The target is an ABM domain-containing protein from unclassified Methylophaga.

Target sequence: MNKTDYVIDVAVFTVKEEFVAQLPTIRADLRQALKGFSGFLGLESLSPIGDSRIFVDLAKWDTMESVKVVAQAFESGDERFLPLMEAVEELNFMGYFQP

Starting binder: SAEARWPREAFAMQFLIAQLRVLVAENPGNEELRRILEEAEEALREAKEAVKRGDDPDEVTRRLKRKRRELRARVAAV

Co-folded model of the target and the binder:
């Protein structure tokens, strides 16, 4: 039976210039950290076209409750998310979407 | 660590804002929720501007965290 309901966490963020080269590694580590949370369905990591330091992550979750758990870990300072937090210059947008 | 504190707090407030937008849409007659959302958006905007103009990020972070905790308590009371 296919699962068709999901939530997308859309994050648009600006990366500090000195961290751009590290971002592929930071994103790979982020994907591994997210796999440790129940309900994680995938992470799509988008890079800008052209000369920009603004990036987009699309994190897919089975339910909003699953998203709440990972968001609480972010808020509590879970060390698995600190490399991303250090690299971010600005969080331009964050929101939750459904099909 | 100190270098991660500001981005973490900015993320936390943005997460609260995202949750508030859901709550406001689900409760369109609730004026207190709309006021809380407006305050959260203004607080985050002001904090970002403060960091850009060179204010101490630790002081900005402490102020924003205090506001976020206030707003969370008000949401719980609604």
């Amino acid at each position: 039976m296919n699962k068709t309901d999901y939530v997308i966490d859309v994050a648009v963020f600006t990366v500090k210039e000195e961290f751009v080269a590290q971002l592929p590694t930071i994103r790979a580590d982020l994907r591994q950290a997210l796999k440790g949370f129940s309900g994680f369905l995938g992470l799509e990591s988008l890079s800008p076209i052209g000369d920009s330091r603004i990036f987009v992550d699309l994190a897919k979750w089975d339910t909003m409750e699953s998203v709440k758990v990972v968001a609480q870990a972010f808020e509590s300072g879970d060390e698995r998310f600190l490399p991303l937090m250090e690299a971010v210059e600005e969080l331009n947008f964050m929101g939750y979407f459904q099909p | 660590s100190a270098e991660a504190r500001w981005p973490r707090e900015a993320f936390a407030m943005q997460f609260l804002i995202a949750q508030l937008r859901v709550l406001v849409a689900e409760n369109p007659g609730n004026e207190e929720l709309r006021r809380i959302l407006e305050e959260a958006e203004e607080a985050l905007r002001e904090a970002k501007e403060a960091v850009k103009r060179g204010d101490d990020p630790d002081e900005v972070t402490r102020r924003l965290k205090r506001k976020r905790r206030e707003l969370r308590a008000r949401v719980a009371a609604v």

The structures and binding outcomes below are all predictions, with no experimental measurements behind them.

## Step 1: A10V/R21P

With A10V/R21P, the modelled complex seemed about as tightly bound as before. The binder's Ala10 and Arg21, both in its first helix, had only grazed the target's Leu91 and Met94, and neither replacement made a steady contact. There was probably little to lose, and the starting design remained the parent sequence.

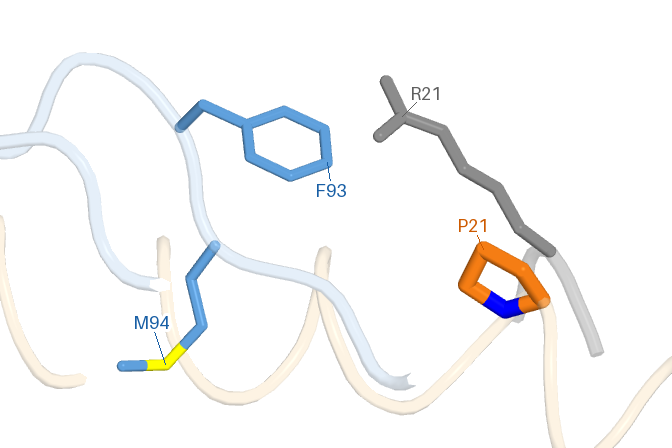
R21P near the target's Phe93 and Met94, with the old side chain gray, the new one orange and target residues blue. Throughout, dashed lines are the polar contacts of just the one model drawn; a bond that most other predictions lack is treated as absent in the text.

## Step 2: E3N/A4L

E3N/A4L was predicted to come out level with the parent sequence. Near the start of the binder's first helix, Asn3 brushed the target's Lys16, and Leu4 rested against Glu86, which alanine had only skimmed. The binder's Gln14, however, lost the target's Met94. Neither replacement was kept.

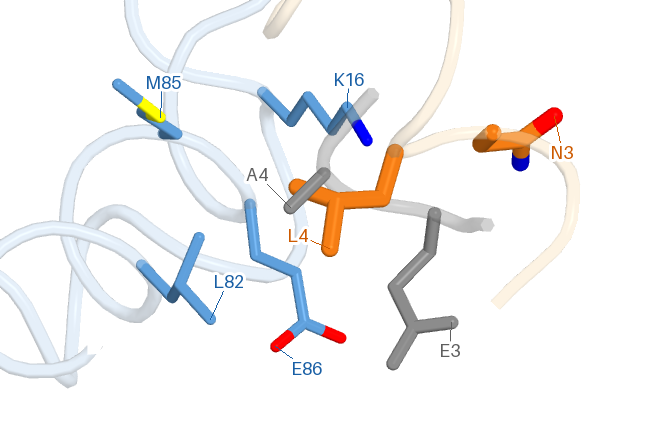
E3N/A4L beside the target's Lys16, Leu82, Met85 and Glu86.

## Step 3: V22Q

V22Q was likely an improvement, and it was carried forward. Valine had made no steady contact at this first-helix position, and glutamine only grazed the target's Gly95, too little to explain the gain.

The pose shifted, though. The binder's Pro7 reached the target's Glu86, and its Gln14 met Glu90 and hydrogen-bonded to the Leu91 backbone, while some contacts with Leu91, Met94 and Tyr96 were lost. The benefit may have come from this reseating.

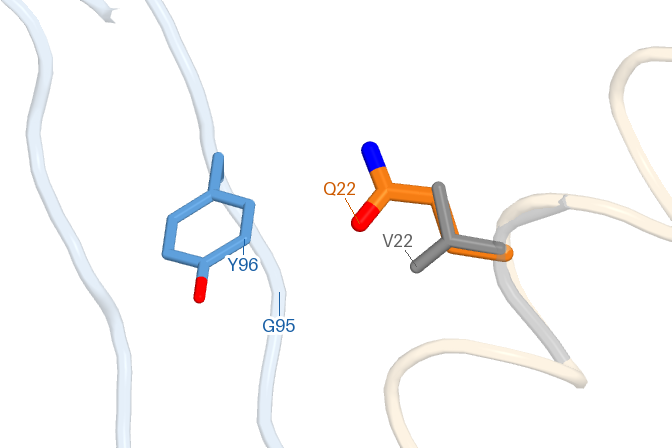
V22Q near the target's Gly95 and Tyr96, with the old binder laid onto the new pose.

## Step 4: Q14S/F15Q

With Q14S/F15Q, the modelled complex seemed far more loosely bound, and the pair was dropped. The binder's Ser14 touched the target's Met94, giving up glutamine's contacts with Glu90 and Leu91, including the backbone hydrogen bond. Its Gln15 kept phenylalanine's contacts with Ala71 and Met94 but lost Glu75, and the pose moved. Shrinking two neighboring interface side chains may have left the helix poorly supported.

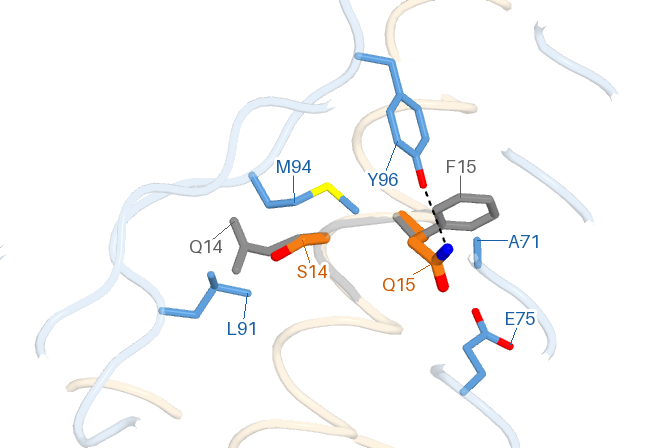
Q14S/F15Q near the target's Ala71, Glu75, Leu91, Met94 and Tyr96, with the old binder laid onto the new pose.

## Step 5: R8D/F15W

R8D/F15W was predicted to fall far behind the parent sequence and was discarded. The binder's Arg8 had lain against the target's Gly77, Leu82 and Met85, and its Phe15 against Ala71, Glu75 and Met94. The variant could not be placed reliably. Aspartate may have been repelled by this acidic surface, or tryptophan may have been too bulky.

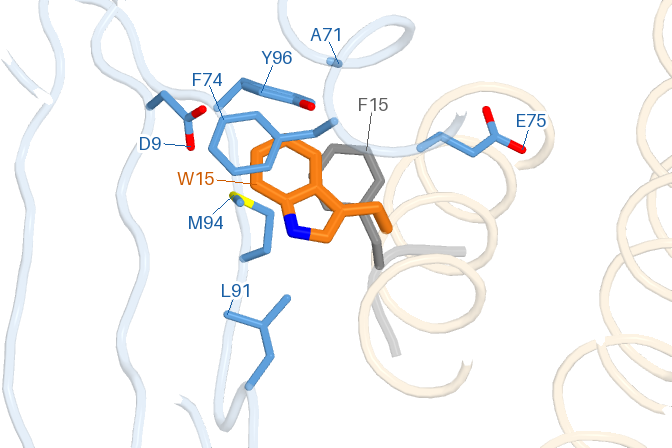
F15W among target residues including Ala71, Phe74, Glu75 and Met94.

## Step 6: Q22M/R72V

Q22M/R72V was likely a setback and was not kept. The binder's Met22 gained contacts with the target's Met64 and Tyr96. In the binder's third helix, however, Val72 could not replace arginine's salt bridge to the target's Glu75, and the binder's Gln19 also lost its hydrogen bond to that glutamate. These polar losses plausibly outweighed the new packing.

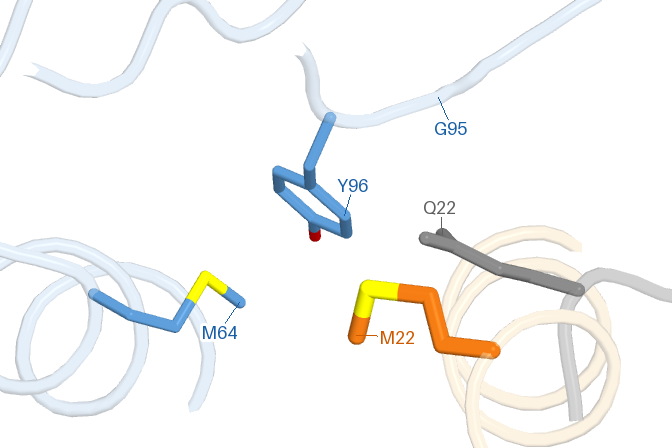
Q22M beside the target's Met64, Gly95 and Tyr96.

## Step 7: Q14I/K48R

With Q14I/K48R, the modelled complex seemed more tightly bound, and this became the parent sequence. The binder's Ile14 gave up glutamine's hydrogen bond but stayed against the target's Glu90 and Leu91, offering the leucine a nonpolar partner. In the binder's second helix, Arg48 hydrogen-bonded to the backbone of the target's Glu89, a residue lysine had only brushed. Either replacement could account for the gain.

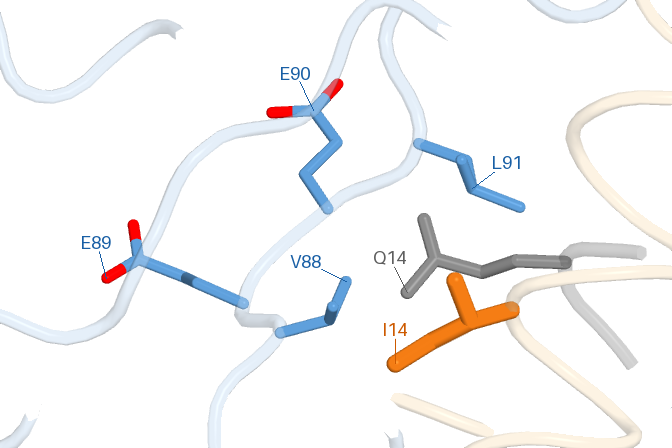
Q14I against the target's Val88, Glu89, Glu90 and Leu91.

## Step 8: F15R/P57L

F15R/P57L was predicted to come out ahead of the parent sequence, and both replacements were kept. The binder's Arg15 traded phenylalanine's packing against the target's Ala71, Glu75 and Met94 for a salt bridge to Glu75. Position 57, in the third helix, made no steady target contact as either residue. The charge pairing is the more visible explanation, though leucine might have helped the binder's own helix.

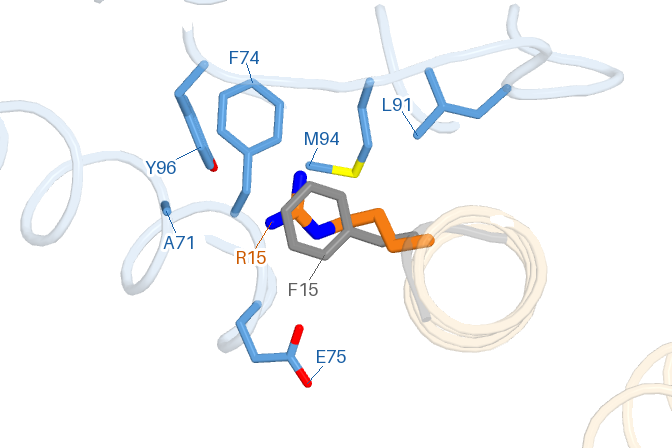
F15R among target residues including Ala71, Phe74, Glu75 and Met94.

## Step 9: R8M/F11P

R8M/F11P was likely a major setback and was dropped. The binder's Arg8 had hydrogen-bonded to the backbone of the target's Gly77, and its Phe11 had covered Phe74, Met85 and Val88. No dependable pose emerged for the variant. Methionine's side chain cannot donate that bond, while proline removes the aromatic ring and tends to disrupt helices, so both may have hurt.

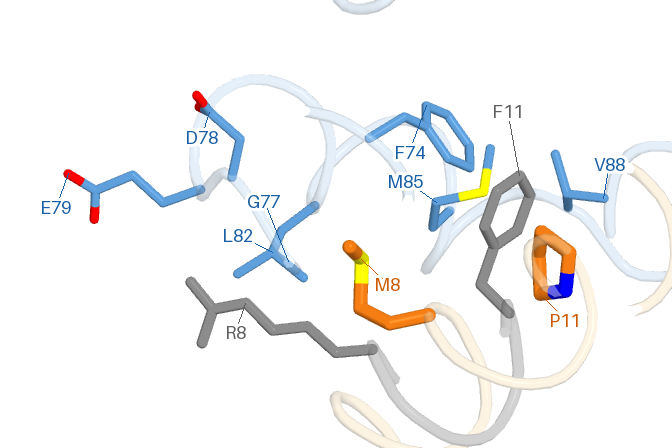
R8M/F11P near target residues including Phe74, Gly77, Met85 and Val88.

## Step 10: E3R/P7I

With E3R/P7I, the modelled complex seemed more tightly bound, and the pair joined the parent sequence. The binder's Glu3 had made no steady contact, but Arg3 formed a salt bridge with the target's Glu86. Its Ile7 kept proline's contacts with Leu82 and Glu86 and added Met85. Better charge matching and fuller hydrophobic packing may both have contributed.

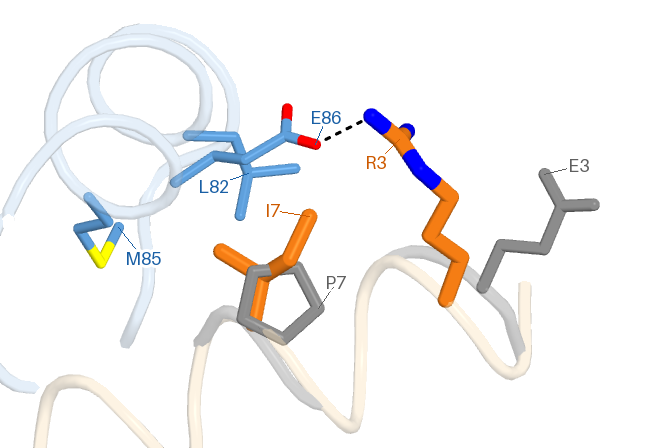
E3R/P7I beside the target's Leu82, Met85 and Glu86.

## Step 11: I7R/Q22F

I7R/Q22F was predicted to trail the parent sequence by a wide margin and was set aside. The binder's Ile7 had sat against the target's Leu82, Met85 and Glu86, while its Gln22 by now had no steady partner. The variant's placement was too uncertain to assign contacts. A charge on that partly greasy patch is a plausible cause, although Phe22 cannot be ruled out.

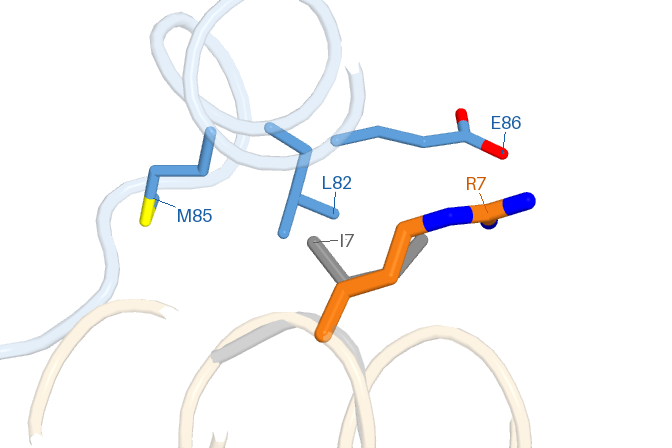
I7R near the target's Leu82, Met85 and Glu86, with the variant laid onto the earlier design's pose.

## Step 12: A4D/R15H

A4D/R15H was likely a wash, so the parent sequence stood. The binder's Asp4 leaned on the target's Leu82, which alanine had only grazed. Its His15 touched Leu91, whereas Arg15 had been resting against Glu75, no longer in a salt bridge. One modest contact may simply have substituted for another.

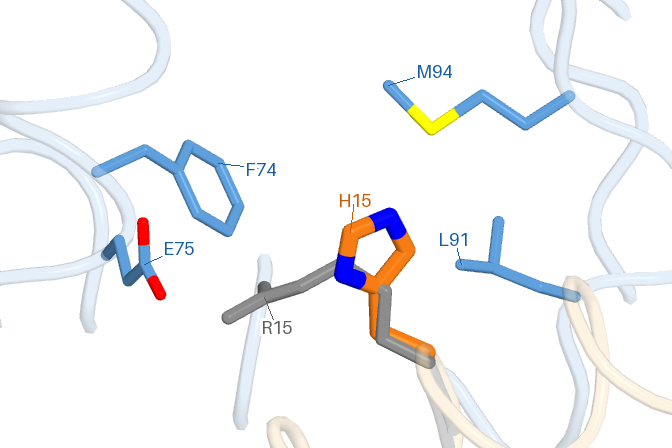
R15H near the target's Phe74, Glu75, Leu91 and Met94.

## Step 13: R3H

With R3H, the modelled complex seemed much more loosely bound, and arginine was retained. The binder lost its salt bridge to the target's Glu86 and took a different pose, with His3 against Lys16, Glu86 and Glu89 and hydrogen-bonded to the Val88 backbone. Arginine's reach and charge may have helped hold the helix in place. Earlier designs had managed with glutamate or asparagine here, so histidine may also have favored the poorer arrangement.

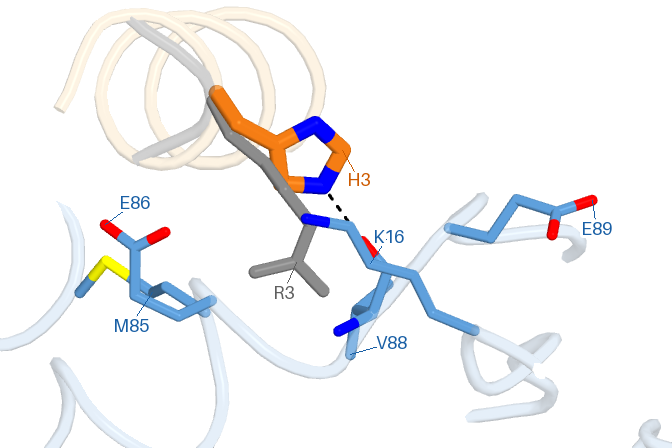
R3H near target residues including Lys16, Glu86, Val88 and Glu89, with the old binder laid onto the new pose.

## Step 14: I7K/R8K

I7K/R8K was predicted to land far behind the parent sequence and was not kept. In a different pose, the binder's Lys7 exchanged isoleucine's packing for hydrogen bonds to the target's Met85 and Val88 backbone, and came close to the like-charged Lys16. Its Lys8 only skimmed the target, losing arginine's bond to Gly77. Positive charge alone was apparently not enough.

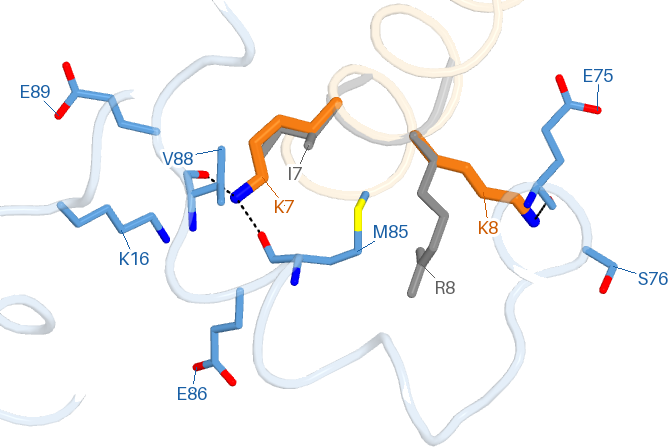
I7K/R8K near target residues including Lys16, Glu75, Met85 and Val88, with the old binder laid onto the new pose.

## Step 15: R3Y/R8Q

R3Y/R8Q was likely a large setback and was discarded. The binder again sat differently, with Tyr3 against the target's Lys16 and hydrogen-bonded to the Val88 backbone, and Gln8 bonded to the backbone of Phe74 and Asp78. These new bonds apparently did not make up for the arginines' links to Glu86 and Gly77.

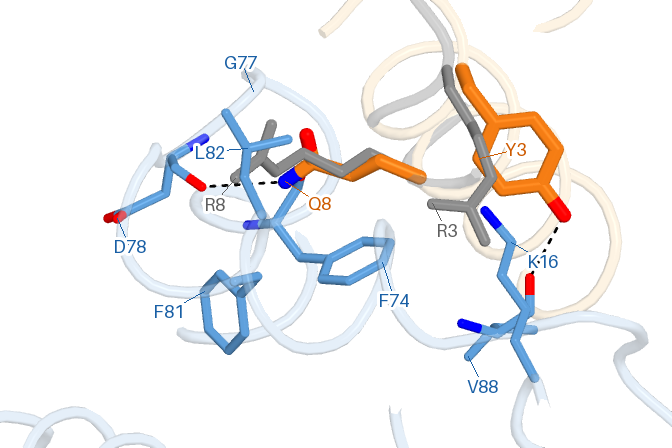
R3Y/R8Q near target residues including Lys16, Phe74, Asp78 and Val88, with the old binder laid onto the new pose.

## Step 16: R8T/R21S

With R8T/R21S, the modelled complex seemed far more loosely bound, and the parent sequence stayed. In a changed pose, the binder's Thr8 touched the target's Phe74 instead of Gly77 and Leu82. Its Ser21 made no steady contact, where arginine by this stage had formed a salt bridge with Glu90. Both side chains were probably too short to reach the old partners.

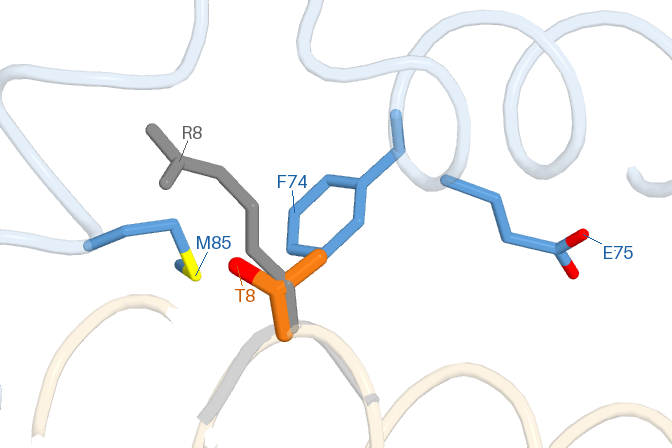
R8T near the target's Phe74, Glu75 and Met85, with the old binder laid onto the new pose.

## What the target wants

The best design came from step 10 and carried E3R/P7I/Q14I/F15R/V22Q/K48R/P57L. It was predicted to bind far better than the start, with a confidently modelled interface.

Final binder: SARARWIREAFAMIRLIAQLRQLVAENPGNEELRRILEEAEEALREAREAVKRGDDLDEVTRRLKRKRRELRARVAAV

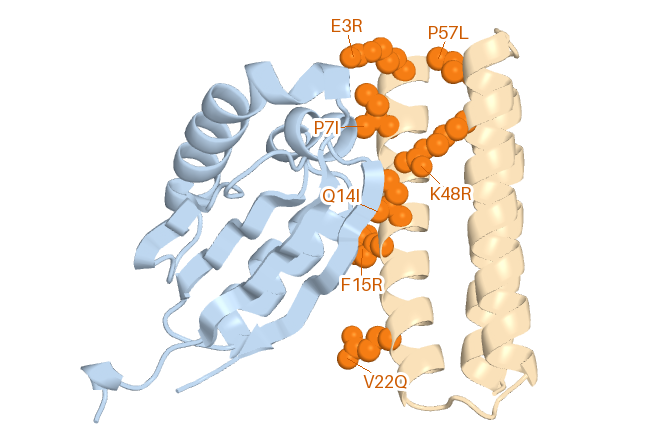
The final complex, with the target pale blue, the binder pale orange and side chains that differ from the start as orange spheres.

The predictions favor a first helix with a nonpolar stripe: Ile7 against the target's Leu82 and Met85, Phe11 against Phe74, Met85 and Val88, and Ile14 and Ala18 against Leu91.

Around that stripe, they favor arginines on the binder. Arg3 and Arg21 paired with the target's Glu86 and Glu90, while Arg8 and Arg48 bonded to the backbone of Gly77 and Glu89. Arg15 lay against Glu75, though a variant with histidine there did about as well.

They argue against histidine at binder position 3, positive charge at 7, proline at 11 and replacing Arg8. Only the first was tried alone, so the others are less certain. Above all, they favor preserving this pose, since variants that found new contacts in a wholly different one were predicted to bind much worse.